# Designing a minibinder for a Vibrio AAA family ATPase

The site on this Vibrio AAA family ATPase poses a problem of mixed chemistry. Its strands expose aromatic and aliphatic side chains among charged ones, so a binder must cover greasy surface without stranding a charge away from water.

Target sequence, possibly a single domain: MKIINYKELFVFDRVKKTGFLQDFISGINIISGRNTSGKSTLIQSLLYVFGINDEKENLEDIITDFTVFSLRFEIENNGVKSEYTIIRESDNVYVKSPNGRVDSFRGVSSNISIEHTKLKVFVSELFGFSLYLEHRAAG

Starting 65-residue binder: MPSLFELEVDVGNDKATVEVLFDEEGRIVVVLLKIKNKAAYIPDLSGKKMSKEEIKEYLEKLLNQ

The predicted pose of the binder on its target:
Amino acid sequence: MKIINYKELFVFDRVKKTGFLQDFISGINIISGRNTSGKSTLIQSLLYVFGINDEKENLEDIITDFTVFSLRFEIENNGVKSEYTIIRESDNVYVKSPNGRVDSFRGVSSNISIEHTKLKVFVSELFGFSLYLEHRAAG
Amino acid sequence: MPSLFELEVDVGNDKATVEVLFDEEGRIVVVLLKIKNKAAYIPDLSGKKMSKEEIKEYLEKLLNQ
């Protein structure tokens, strides 16, 4: 069974020159605020960087075409820790693997694009489970 | 292949970690500067082709004027 440990989330708007850096200690440290809004924003940012586009409408005050998301995380499998960095810049996602390889996924804002499907598969194989739910198919 | 590199940049008496993401064509996509775990966006270098050394020199000149 794989364990996912988030290490650092960096969110920055290139035009407004505003952003935040969240460090995680032994799991997820949720940014304090009103319980629902603060927890929701951090969790939604984590999902968005992995290509779950439905979170964009919930992050309207943070996500613009100029917002950059950078997440450093590790996957622990049988005590072996492997560090990754995933960066989302607008419609593009880049993933750095432990061996230094960087994979790019361009055009991921469309849920039906080939690139979004490739990202979905890549993330699902990386985690060993799907982050994507088929709840939007009914309309 | 896109690539992500870390650079160290001197800012006064402090050191900053700079992450630079290059696309498949060697163009800068994002430059991220971190000082003492603070996040900052460096002046927009997006789309430019610069070596790691050129980026380091540029940033040190900019940040220490």
């Amino acid at each position: 069974m794989k364990i996912i440990n988030y290490k650092e989330l960096f969110v920055f708007d290139r035009v407004k020159k505003t952003g935040f850096l969240q460090d995680f200690i032994s799991g997820i440290n949720i940014i304090s605020g009103r319980n629902t809004s603060g927890k929701s924003t951090l969790i939604q940012s984590l999902l968005y960087v992995f290509g779950i586009n439905d979170e964009k409408e919930n992050l309207e005050d943070i996500i613009t075409d100029f917002t950059v998301f950078s997440l450093r995380f590790e996957i622990e499998n049988n005590g072996v820790k492997s560090e990754y960095t995933i960066i989302r810049e607008s419609d593009n996602v880049y993933v750095k693997s432990p061996n230094g390889r960087v994979d790019s996924f361009r055009g991921v804002s469309s849920n039906i694009s080939i690139e979004h499907t490739k990202l979905k598969v890549f993330v699902s194989e990386l985690f060993g489970f799907s982050l994507y739910l088929e709840h939007r198919a009914a309309g | 292949m896109p690539s992500l590199f870390e650079l160290e940049v001197d800012v006064g008496n402090d050191k900053a970690t700079v992450e630079v993401l290059f696309d498949e064509e060697g163009r800068i996509v994002v430059v991220l500067l971190k000082i003492k775990n603070k996040a900052a966006y460096i002046p927009d270098l997006s789309g430019k082709k610069m070596s790691k050394e050129e980026i380091k020199e540029y940033l040190e000149k900019l940040l220490n004027q």

Every structure here is a computer model, and every binding outcome is predicted from those models rather than measured. Each round alters the parent sequence, meaning the best design so far, and only changes that improve on it are carried forward.

## Round 1: P2E

Q: What happens when a binder loop proline becomes glutamate?

A: P2E comes out behind in the prediction. Neither version settles into a reliable pose, so contacts cannot explain why.

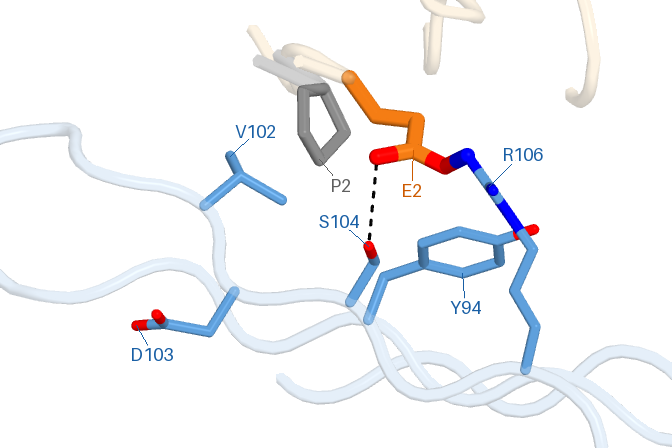
P2E near target Tyr94, Val102 and Arg106, with the old side chain gray, the new one orange and target residues blue. These views use one predicted model apiece and draw its polar contacts as dashes; some don't hold up in repeat predictions, and the text doesn't count them.

## Round 2: A39P

Q: How does proline fare in place of a loop alanine?

A: A39P brings a large predicted gain and enters the parent sequence. The binder previously had no dependable placement; now its Pro39 rests against target Phe10 and Phe20. Proline's ring suits aromatic faces and may also stiffen the loop.

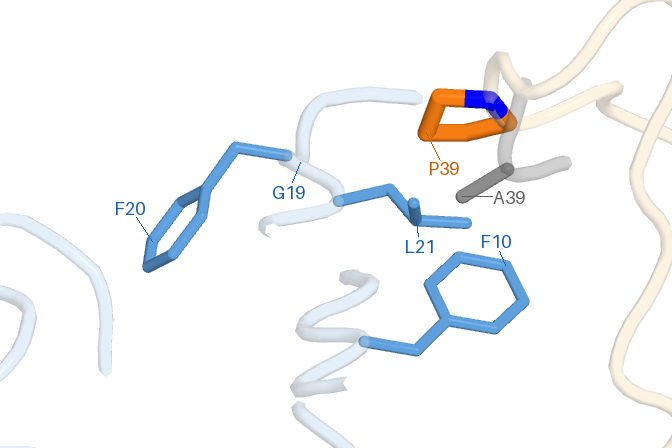
A39P with target Phe10, Gly19, Phe20 and Leu21.

## Round 3: S3W

Q: What does tryptophan do in the binder's first strand?

A: S3W causes a large predicted loss. Binder Ser3 only grazed target Val102, and with tryptophan the pose becomes uncertain. The bulky ring may be hard to accommodate.

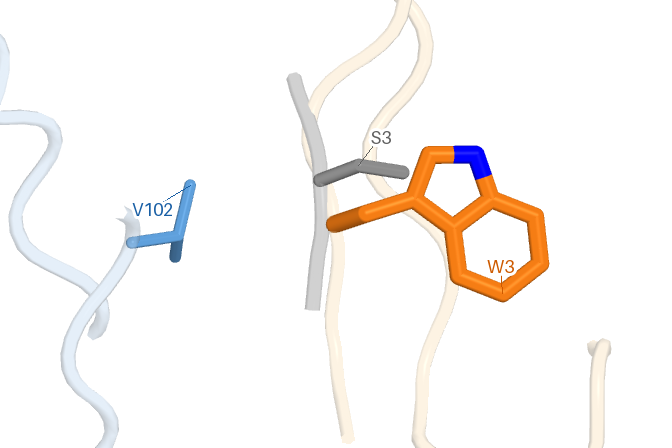
S3W beside target Val102.

## Round 4: L21D

Q: How does aspartate compare with leucine in the second strand?

A: L21D falls far behind in the prediction. Binder Leu21 lay against target Ile87 and Tyr94, whereas the variant has no reliable pose. Burying a carboxylate on that nonpolar patch would probably be costly.

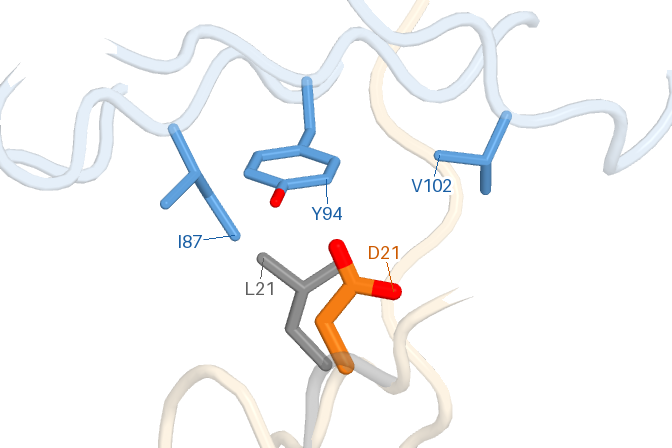
L21D overlaid on the parent's pose, with target Ile87, Tyr94 and Val102.

## Round 5: L33M

Q: What follows from methionine in the third strand?

A: L33M gives a predicted gain and is kept. Both side chains merely brush target Phe10, but binder Ser46 now packs against target Arg14. The benefit may be indirect, with flexible methionine letting the binder settle differently.

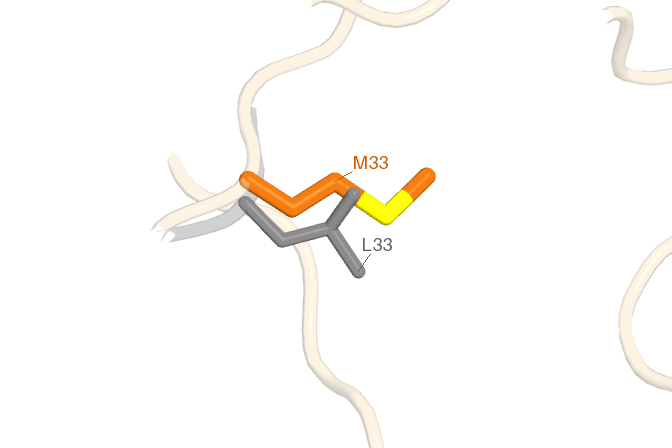
L33M, with no target residue close enough to draw.

## Round 6: P2A, S3F and N37F

Q: How do an alanine and two phenylalanines fare together?

A: The result is a large predicted loss. Binder Ala2 keeps proline's contacts with target Tyr94 and Val102, and Phe3, like serine, only skims Val102. Binder Phe37 gives up asparagine's hydrogen bond to target Asp23 and just reaches target Leu21. Binder Leu4 also loses its packing on target Thr85 and Ile87 and its backbone hydrogen bond to Lys96. No single change can be blamed.

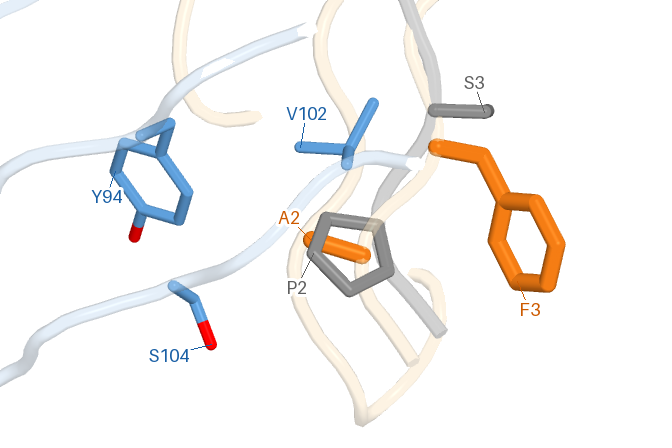
P2A and S3F with target Tyr94, Val102 and Ser104.

## Round 7: E19Q, E24H and N37G

Q: What happens when two glutamates and an asparagine are replaced?

A: The trio comes out ahead in the prediction and joins the parent sequence. Binder Gln19 lightly touches target Thr85, where glutamate had no lasting contact. Binder His24 only grazes target Arg106, giving up a salt bridge there and a hydrogen bond to Ser104. Binder Gly37 forfeits the bond to target Asp23 and brushes target Leu21. These contacts do not explain the gain, and credit cannot be divided.

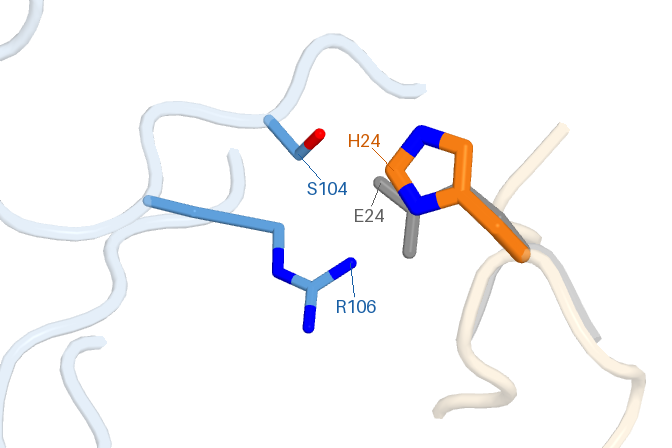
E24H with target Ser104 and Arg106.

## Round 8: S3E

Q: How does glutamate fare at binder position 3?

A: S3E yields a predicted gain and is carried forward. Like serine, it scarcely meets target Val102. However, binder Glu6 gains a salt bridge to target Lys96, while binder Leu4 loses its backbone hydrogen bond to that lysine. Given the tryptophan result, this position seems to suit a polar side chain that can face water.

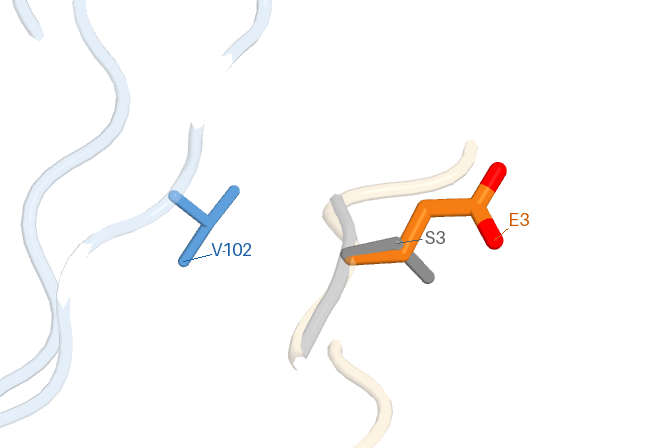
S3E beside target Val102.

## Round 9: L21Y

Q: What does tyrosine do at binder position 21?

A: The predicted loss from L21Y is large. Leucine's packing on target Ile87 and Tyr94 gives way to an uncertain pose. Tyrosine is uncharged, so size or shape probably matters here too.

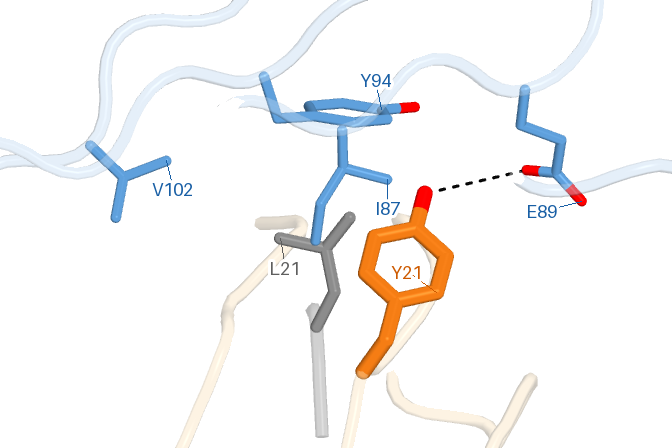
L21Y with target Ile87, Glu89, Tyr94 and Val102.

## Round 10: A40S, I42F and S46V

Q: How do these three loop changes compare with the parent sequence?

A: They finish far behind in the prediction. Binder Ser40 gains a faint touch on target Phe10, but Phe42 loses isoleucine's light contacts with target Arg14 and Lys17. Binder Val46, lacking a hydroxyl, loses serine's hydrogen bond and packing with target Arg14. Binder Val30 and Leu32 leave target Phe12, and the Glu6 salt bridge breaks. New hydrogen bonds to target Lys96 and Ser70 apparently cannot compensate.

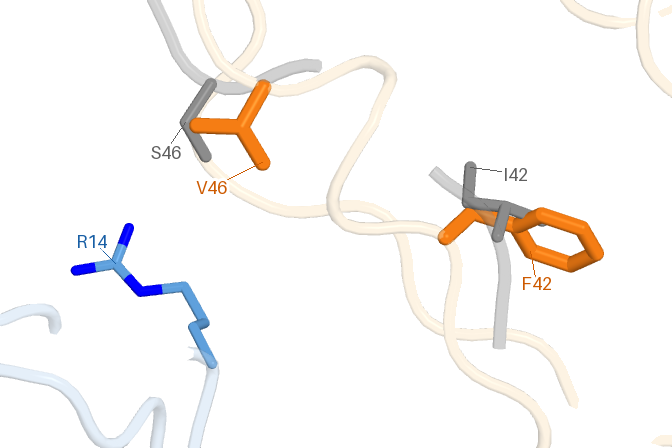
S46V and I42F with target Arg14.

## Round 11: L4Q, D23Y and L32F

Q: What results from one change in each of three strands?

A: A large predicted loss follows, with no trustworthy pose. Binder Leu4 had packed on target Thr85 and Lys96, Asp23 had grazed target Tyr94, and Leu32 had covered target Phe10 and Phe12. Either added polarity or added bulk could be responsible.

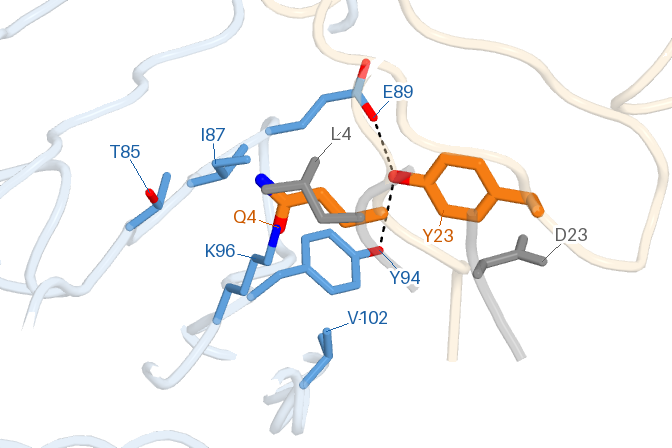
L4Q and D23Y with target Thr85, Ile87, Tyr94 and Lys96.

## Round 12: L21I, V31A and S46V

Q: How do three aliphatic replacements fare?

A: The prediction puts them far behind, and the pose is unresolved. In the parent sequence, Leu21 packed on target Ile87 and Tyr94, Val31 brushed target Phe12, and Ser46 hydrogen-bonded to target Arg14. Isoleucine's different branching might fit poorly, but the other changes prevent a verdict on it.

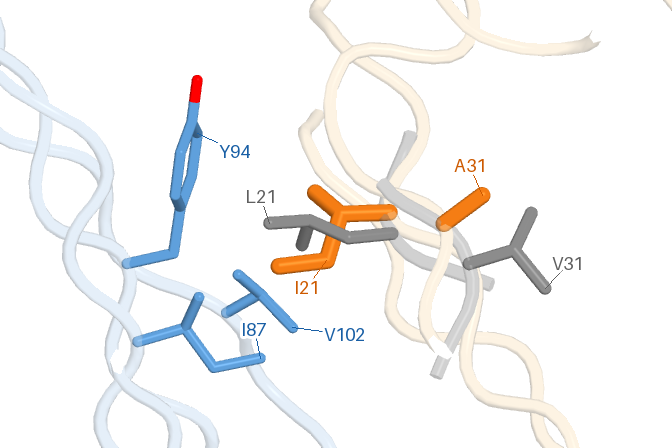
L21I and V31A with target Ile87, Tyr94 and Val102.

## Round 13: P2F, H24Y and I42E

Q: What do two aromatics and a glutamate do in the loops?

A: Together they produce a large predicted loss. Binder Phe2 adds target Ser104 to proline's contacts, and Glu42 turns a light touch on target Lys17 into a backbone hydrogen bond. Binder Tyr24, however, loses the packing that histidine makes on target Arg106 in the current parent sequence. Despite some new contacts elsewhere, binder Leu21 leaves target Ile87, Val29 leaves target Glu89, and the Glu6 salt bridge breaks, suggesting a shifted interface.

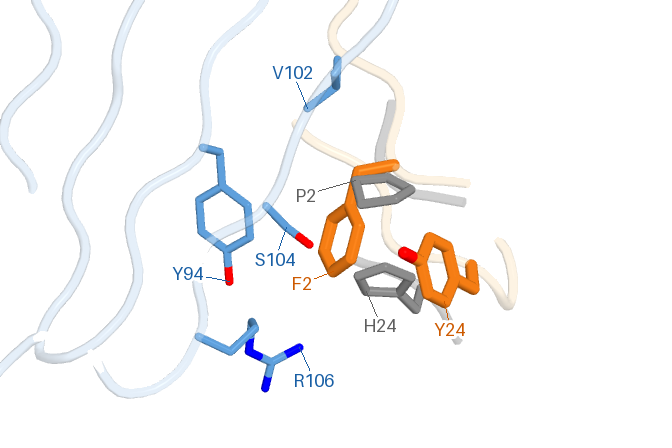
P2F and H24Y with target Tyr94, Val102, Ser104 and Arg106.

## Round 14: V29K

Q: How does lysine compare with valine in the third strand?

A: V29K trails far behind in the prediction. Valine packed on target Glu89 and Tyr94; lysine instead makes a salt bridge to Glu89 and a backbone hydrogen bond to target Arg14. Other contacts appear, but binder Leu21 loses target Ile87, Val30 loses target Phe12, and Glu6 loses target Lys96. The new ion pair seems a poor trade for that fit.

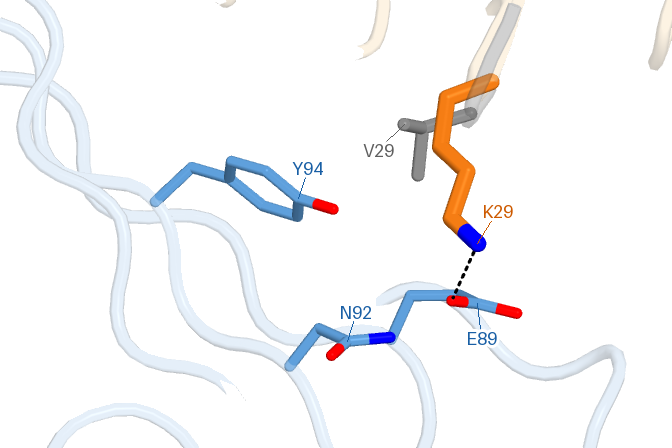
V29K with target Glu89, Asn92 and Tyr94.

## Round 15: D44N

Q: What happens when a loop aspartate becomes its amide?

A: D44N shows a large predicted loss. Binder Asp44 formed a salt bridge with target Arg14 and packed on Arg14 and Val15, whereas asparagine hardly reaches the arginine. Binder Ser46's packing and the Glu6 salt bridge also go, despite new contacts elsewhere. With shape nearly unchanged, the missing charge is the likely cause.

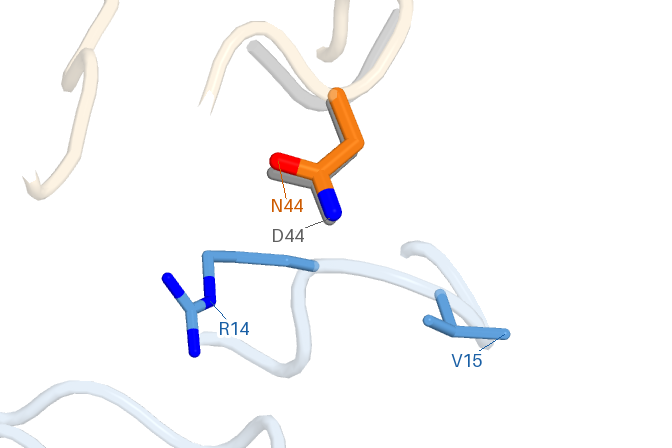
D44N with target Arg14 and Val15.

## Round 16: L21R

Q: How does arginine fare at binder position 21?

A: L21R lands far behind in the prediction. Leucine's contacts with target Ile87 and Tyr94 are replaced by no dependable pose. Together with aspartate and tyrosine, this suggests a patch that needs a nonpolar side chain of leucine's size.

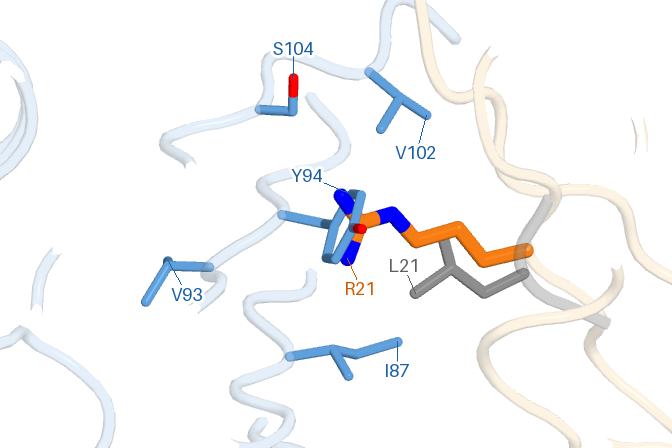
L21R overlaid on the parent's pose, with target Ile87, Tyr94 and Val102.

## The resulting design

The best design comes from round 8 and carries S3E, E19Q, E24H, L33M, N37G and A39P. It is far ahead of the start in the prediction, with a confidently modeled interface.

Final sequence: MPELFELEVDVGNDKATVQVLFDHEGRIVVVLMKIKGKPAYIPDLSGKKMSKEEIKEYLEKLLNQ

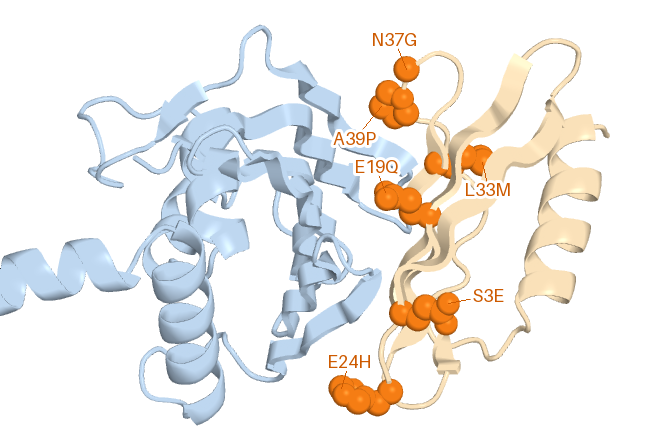
The final complex, with the target pale blue, the binder pale orange and side chains that differ from the start as orange spheres.

## What this target wants from a binder

The predictions favor compact nonpolar side chains on the target's strands: binder Pro39 on target Phe10, Leu21 on target Ile87 and Tyr94, and Val29 on target Glu89 and Tyr94. The model extends this packing with binder Val30, Leu32 and Tyr41 around target Phe12, Pro2 on target Tyr94 and Val102, Leu4 on target Thr85 and Lys96, and His24 on target Arg106, though these roles are less directly tested.

Among polar contacts, the predictions favor a negative charge at binder position 44 for target Arg14, supported by Ser46. Binder Glu6 pairs with target Lys96, and binder Lys34 with target Glu8. Glutamate at position 3 and methionine at 33 appear to help indirectly.

The predictions disfavor charge or aromatic bulk at binder position 21, tryptophan at 3, lysine at 29 and neutralizing Asp44. They also suggest that a new salt bridge is not worth having if it disturbs the surrounding packing.